The target is a bacterial DUF3368 domain-containing protein, and the sequence shown may be just one domain of it.

Target sequence: MWRGVSTVDDHAVTDTGPPLHLAEIGQEGQLGLFARVLLSEQVKAELAWHCVFECIAGALGDRLVVESVSSQELAEQEAAFRGFRLHQADLSTAALAARRQPDVVLTDDLNLRKGLEAHGWLAVGSVGVLVRAFSAGRLTKQELGALLDRLFDDSSLYLSKGFRVHVRRLLDTLTE

The binder is a helical minibinder of 73 residues.

Starting design: SEKEEEVEKEIEESFKKMDKMNDDELAEFSYNIVKKYKVKDKPLLFALIDIMKFGDLLDEFKEFVAAVIRKNR

Backbone model:
């Protein structure tokens, strides 16, 4: 199966982007698609700064796992991801992925996605989480379309107008 | 085999075209490949949505196009 598309039994490591953007449209609960969602203390701090950590934790319950990342692990990942212009929170996500060997890493950041893919990790964004929730039967086609519109209109995630058009055409080819 | 040569030729020709495309053109090209091969595989379609969302992912667009051609030709 191409690129190992994630399933409902998968363990995910996430950076700040997908939980934040999903929470901004009231859809943090779709992260429950994964059996486990792991994030670093650095990512937790960012989500708390955005005032969304508590709703994410409430929605996920025991599925959510927060772990600290050592300065040595960060330095190792800084060296391993040299050239991808990653920030400390991104490096903490990479470190947690190296430690836990998840099935998927969730990110909306292009630089982190490029680095993860270069090291063999599957990367999935907020849109990808919603699309996979649809495939898992958590959403109807109509609900998926509406939620993608909300990401475009109501979240801090940048989505181009061209992308919106292309996704609509692809959704029209899908059957429930 | 002859089928394998035809598949690799189509992929190579596609890559040459794609090297000159911007993100919107890549998305359109990839969508036309989905139509040409009548792709109904949800995992493949979902992967394309992810690639289109990020942009600046020429190599991933190429991998998608190659995967469709190999799987469906």

The site on the target includes a helical face bearing F163, H166, R169, L170 and L174, with V131 and R132 on a neighbouring helix. It continues across a largely charged stretch from D108 to E117 and takes in W2 near the N-terminus. All structures and effects on binding described here come from computer prediction, not from experiment. In each round, swaps are made in the working design, the best one so far, and the result is compared with it.

Problem: Round 1 tries F46→S + A47→R + I49→Q in the binder's third helix. F46 lies against the target's V131, F134, S135 and L174, A47 against W2, and I49 against V131, F163 and L170. What happens when all three become polar?

Solution: The variant ranks far worse and is dropped. It has no reliably predicted position on the target, so its contacts cannot be read. Loss of a water-excluding hydrophobic patch is a likely cause, though no single swap can be blamed.

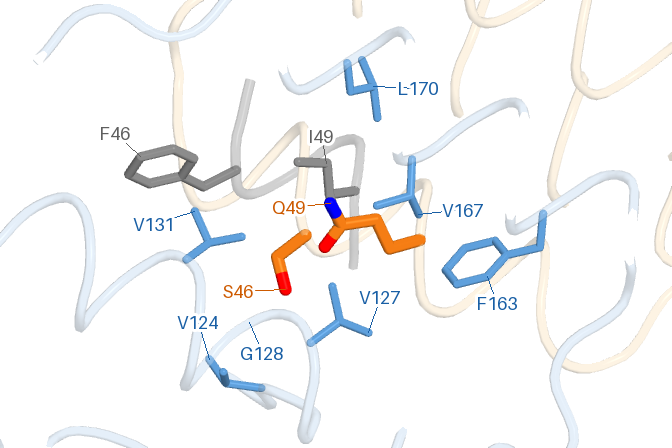
I49→Q and F46→S near the target's V131, F163 and L170, with old side chains gray, new ones orange and target residues blue. Throughout, dashed lines are the polar contacts of just the one model drawn; the discussion ignores those that don't recur across predictions.

Problem: Round 2 makes A67→G in the binder's fourth helix, where the alanine touches the target's W2. What does removing a methyl group do?

Solution: Predicted affinity decreases, and A67 stays. Glycine keeps no consistent contact with the target. The methyl probably helps cover the tryptophan ring, and glycine may also loosen the helix.

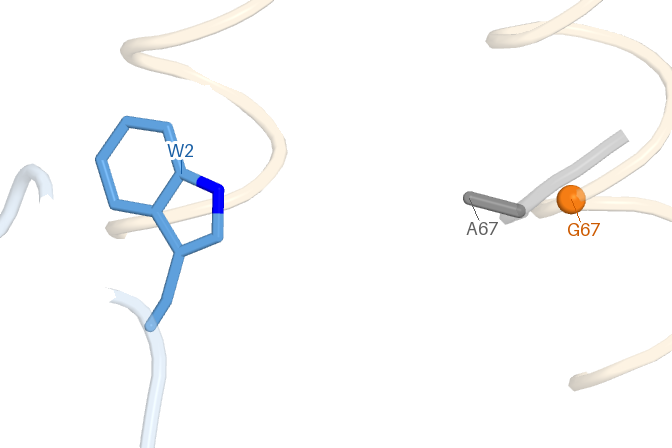
A67→G beside the target's W2.

Problem: The binder's Y31, in the second helix, rests against the target's R169 and L170. How does round 3 fare with Y31→F, which removes only the hydroxyl?

Solution: This version is expected to be a weaker binder, so tyrosine is retained. F31 touches the same residues, and the contacts therefore do not explain the loss. The hydroxyl may suit a partly exposed spot beside an arginine.

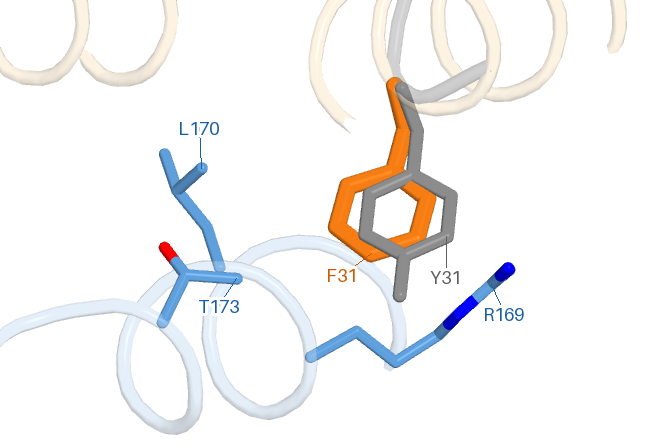
Y31→F with the target's R169, L170 and T173.

Problem: Round 4 tests P43→L near the start of the binder's third helix, where proline meets the target's M1. What follows from a longer, more flexible side chain?

Solution: The design ranks worse and is set aside. Despite its reach, leucine finds no lasting partner on the target. Proline often fits well in the first turn of a helix, and its rigidity may help position this end.

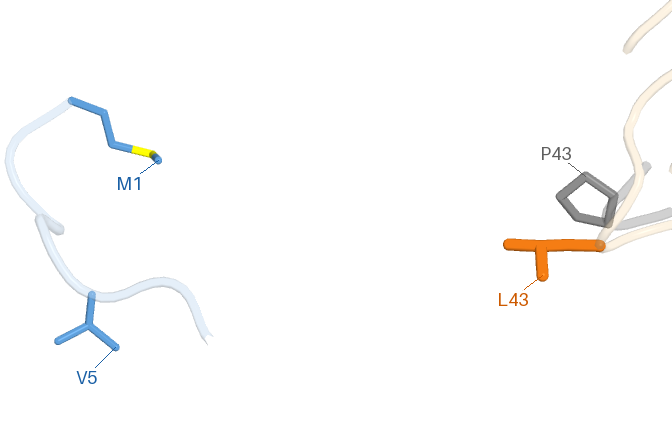
P43→L near the target's M1 and V5.

Problem: The binder's L57, in the loop between the third and fourth helices, nestles against the target's L110, R113 and K114. With these charged neighbours, what is the effect of L57→Q in round 5?

Solution: Predicted affinity falls, and leucine remains. Q57 only grazes those residues and E117. Arginine and lysine have long hydrocarbon stems, which together with L110 probably offer a surface better suited to leucine than to an amide.

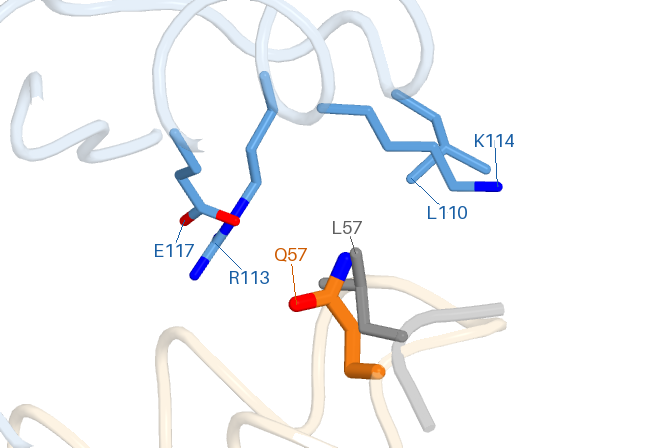
L57→Q among the target's L110, R113, K114 and E117.

Problem: Round 6 combines F46→Y + F54→Y + D56→E. The binder's F46 occupies the patch around the target's V131 and L174, and F54 lies along D108, D109, L110 and R113. D56 touches L110 and holds K114 through a salt bridge and a backbone hydrogen bond. How do these conservative swaps fare together?

Solution: They rank worse, and none is kept. The prediction leaves the binder's placement uncertain. The added hydroxyls may be hard to accommodate, or the longer acid may disturb the loop, but this round cannot separate the possibilities.

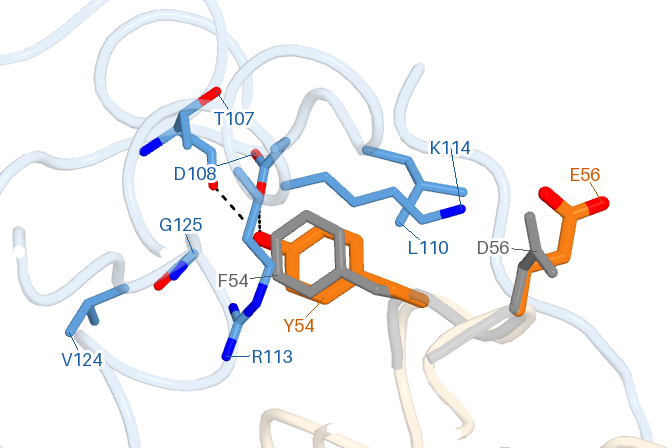
F54→Y and D56→E near the target's D108, L110, R113 and K114.

Problem: The binder's E28, in the second helix, forms a salt bridge with the target's R169. What does round 7 show when E28→N removes the charge?

Solution: Predicted affinity is about the same, and the working design keeps E28. Asparagine hydrogen-bonds to R169 instead. A neutral polar partner seems enough here, perhaps because water weakens the benefit of an exposed salt bridge.

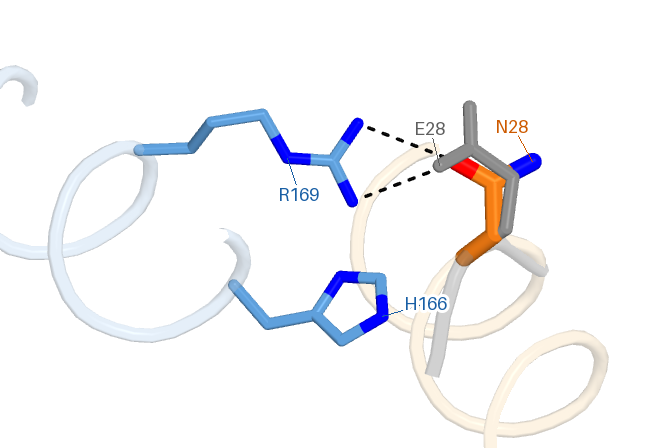
E28→N with the target's H166 and R169.

Problem: In round 8, F64→R replaces a ring in the binder's fourth helix that leans on the target's W2. Arginine can also stack against tryptophan, so how do the two compare?

Solution: The arginine variant is expected to be a much weaker binder and is discarded. No dependable bound arrangement emerges. The swap probably removes important nonpolar cover for W2, while bringing positive charge near the target's R113. It may also disturb the binder's own core.

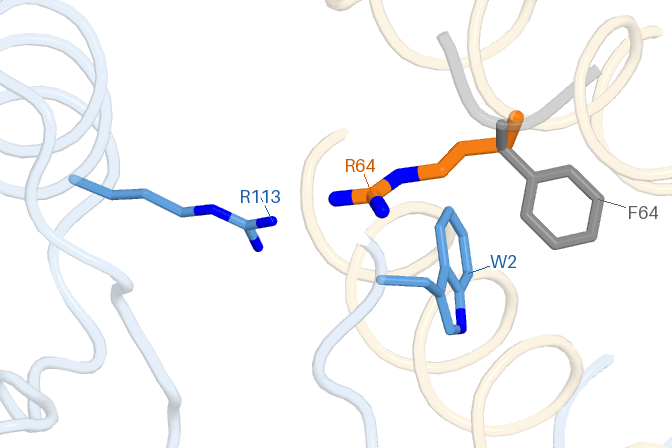
F64→R near the target's W2 and R113.

Problem: Round 9 makes L48→R + I49→V + E60→D. In the binder's third helix, L48 touches the target's L170, and I49 touches V131, F163 and L170. In the fourth, E60 forms salt bridges with R3 and R113 and sits against the like-charged E117. What comes of one new charge and two shorter side chains?

Solution: Predicted affinity drops sharply, and the working design is unchanged. The binder's position is too uncertain to assign contacts. Arginine facing L170 is a plausible culprit, but either shortened side chain could contribute.

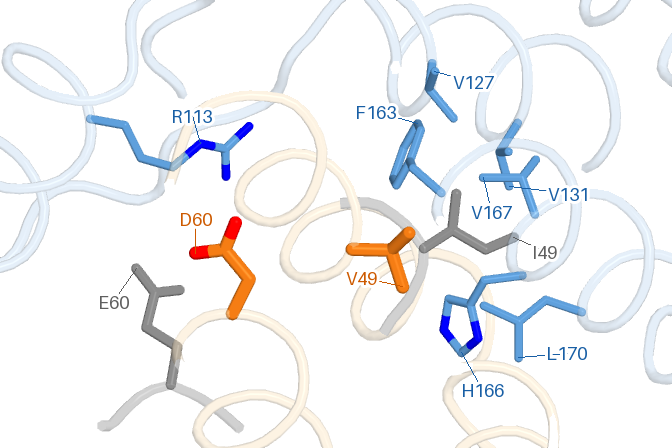
I49→V and E60→D with the target's R113, V131, F163 and L170.

Problem: The binder's A27, in the second helix, sits against the target's H166. What does a much larger side chain do in round 10, with A27→R?

Solution: It ranks worse, so alanine stays. R27 still touches H166, the binder's E28 gains hydrogen bonding to that histidine, and K53 lies against the target's D108. Farther off, the binder's L57 loses contact with R113. The bulk may shift the binder slightly, though the contacts give no clear explanation.

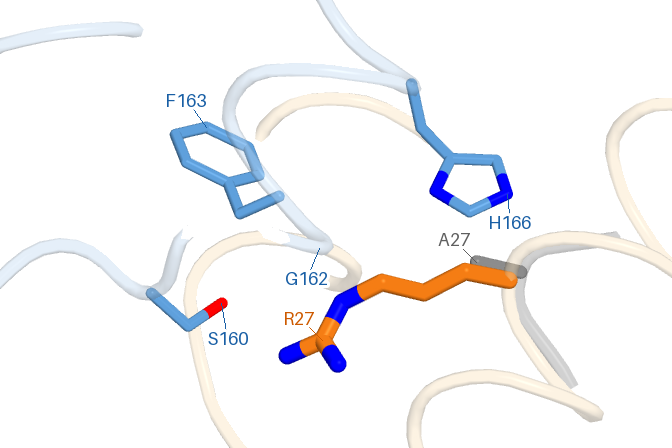
A27→R near the target's G162, F163 and H166.

Problem: Round 11 reverses a charge in the binder's third helix with K53→E. The lysine forms a salt bridge with the target's D108, hydrogen-bonds to its backbone, and touches L157, L159 and F163. How does the design respond?

Solution: Predicted affinity increases, and this becomes the working design. E53 lies against G125, V127, L159 and F163 and hydrogen-bonds to the backbone of S126. That region begins a target helix, where free backbone NH groups and a partial positive charge tend to welcome a carboxylate. This fit apparently outweighs both the lost salt bridge and the like charge of nearby D108.

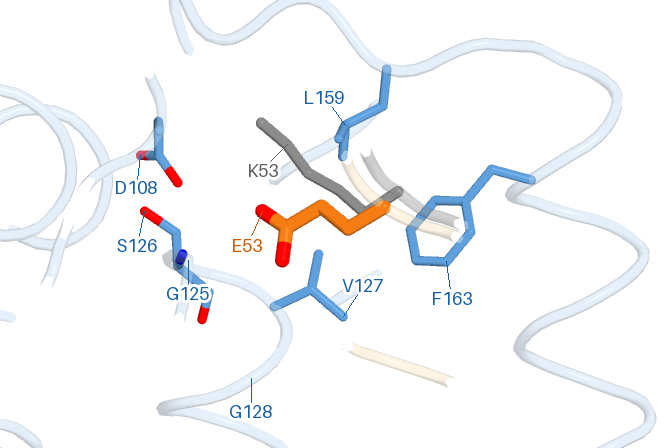
K53→E with the target's D108, G125, S126, V127 and G128.

Problem: With E53 in place, round 12 tries E28→Q + L44→F + A67→P. The binder's E28 pairs with the target's R169, while L44 and A67 both touch W2. What is the result?

Solution: The combination ranks far worse and is not carried forward. Q28 hydrogen-bonds to R169, but neither F44 nor P67 stays in touch with the target. The binder's E63 also loses a contact it now has with W2, and E53 loses its bond to S126. Since a neutral amide was tolerated at position 28, the likelier cause is disruption around W2, from a bulky ring, a proline inside a helix, or both.

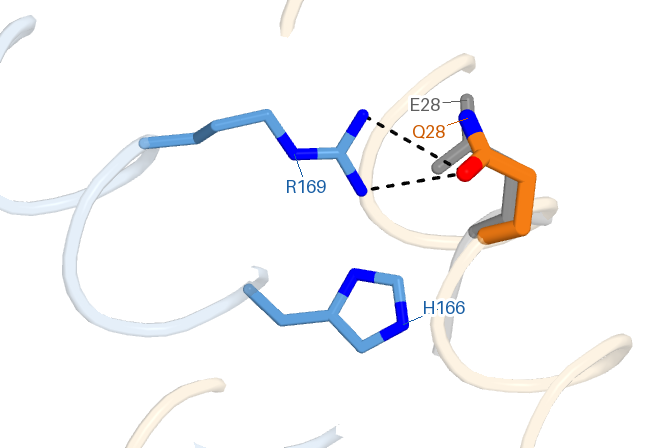
E28→Q beside the target's H166 and R169.

Problem: The binder's E63, in the fourth helix, touches the target's W2 in the working design. What does an aromatic ring do there in round 13, with E63→F?

Solution: The ranking hardly moves, and E63 is retained. F63 also touches W2, and the binder's K42 picks up a hydrogen bond to the target's S135. With L44, A47, F64 and A67 already around the tryptophan, another ring may have little to add.

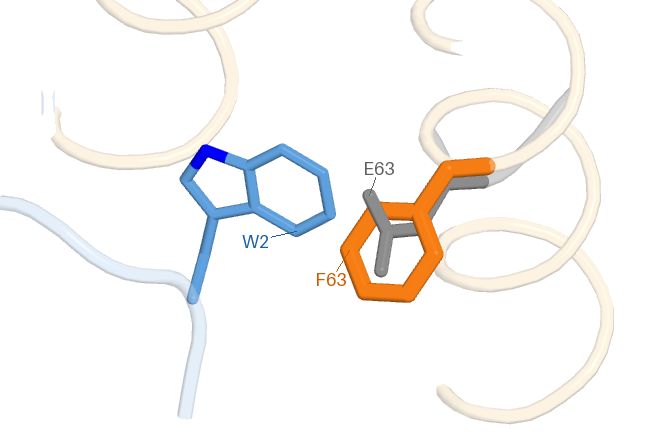
E63→F next to the target's W2.

Problem: Round 14 brings E28→D + L45→I + M52→I. The binder's E28 pairs with the target's R169. In the third helix, L45 touches L174, and M52 touches F163, H166 and L170. How do a shorter acid and two isoleucines fare?

Solution: The result is expected to be a much stronger binder, and all three swaps enter the working design. D28 keeps the salt bridge, I45 reaches L170 as well as L174, and I52 touches only H166. Elsewhere, the binder's K40 hydrogen-bonds to the backbone of the target's T173, and I49 reaches L171. E53 leaves L159 and F163 and gains a hydrogen bond to the backbone of G128. The binder seems to settle into a better fit, but no swap can be credited alone.

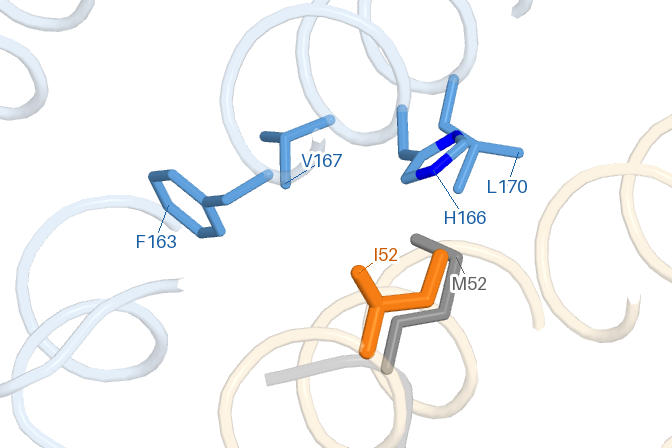
M52→I with the target's F163, H166, V167 and L170.

Problem: The binder's I49 now sits among the target's V131, V167, L170 and L171. What does round 15 find with the unbranched side chain of I49→M?

Solution: Predicted affinity is essentially unchanged, so isoleucine stays. M49 keeps V131, V167 and L170 but not L171. The binder's D50 gains a salt bridge with R113 and hydrogen bonds to the backbone of G125 and G128. Meanwhile, its V34 loses L170, and its K40 loses T173 and E176. These gains and losses may roughly cancel.

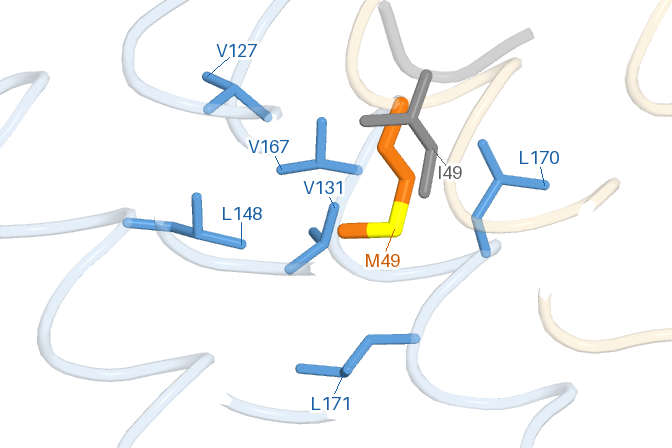
I49→M among the target's V131, V167, L170 and L171.

The best design overall is that of round 14, carrying E28→D + L45→I + M52→I + K53→E. It ranks far better than the start, and its interface is predicted with confidence.

Final design: SEKEEEVEKEIEESFKKMDKMNDDELADFSYNIVKKYKVKDKPLIFALIDIIEFGDLLDEFKEFVAAVIRKNR

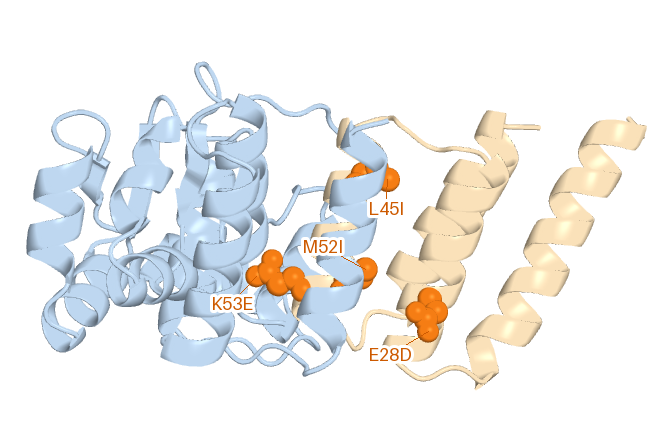
The whole final complex, with the target pale blue, the binder pale orange and side chains that differ from the start as orange spheres.

The predictions favor a nonpolar face on the binder's third helix, with I45, F46, L48 and I49 covering the patch formed by the target's V131, V167, L170, L171 and L174. Methionine serves about as well at position 49. Isoleucines at 45 and 52 are supported only as a set with D28. The target's W2 calls for nonpolar cover from the binder's L44, A47, F64 and A67, while its L110, R113 and K114 are met by F54, D56 and L57.

Among polar contacts, the predictions favor glutamate at binder position 53, facing the target's backbone from S126 to G128, and accept an acid or asparagine at 28, facing R169. The binder's D50 and E60 pair with R132 and R113, although neither was tested alone.

The single swaps to avoid are arginine at 64 above all, then arginine at 27, phenylalanine at 31, leucine at 43, glutamine at 57 and glycine at 67. Combinations that put charge into the nonpolar face of the third helix, or proline into the fourth, are also predicted to bind much more weakly.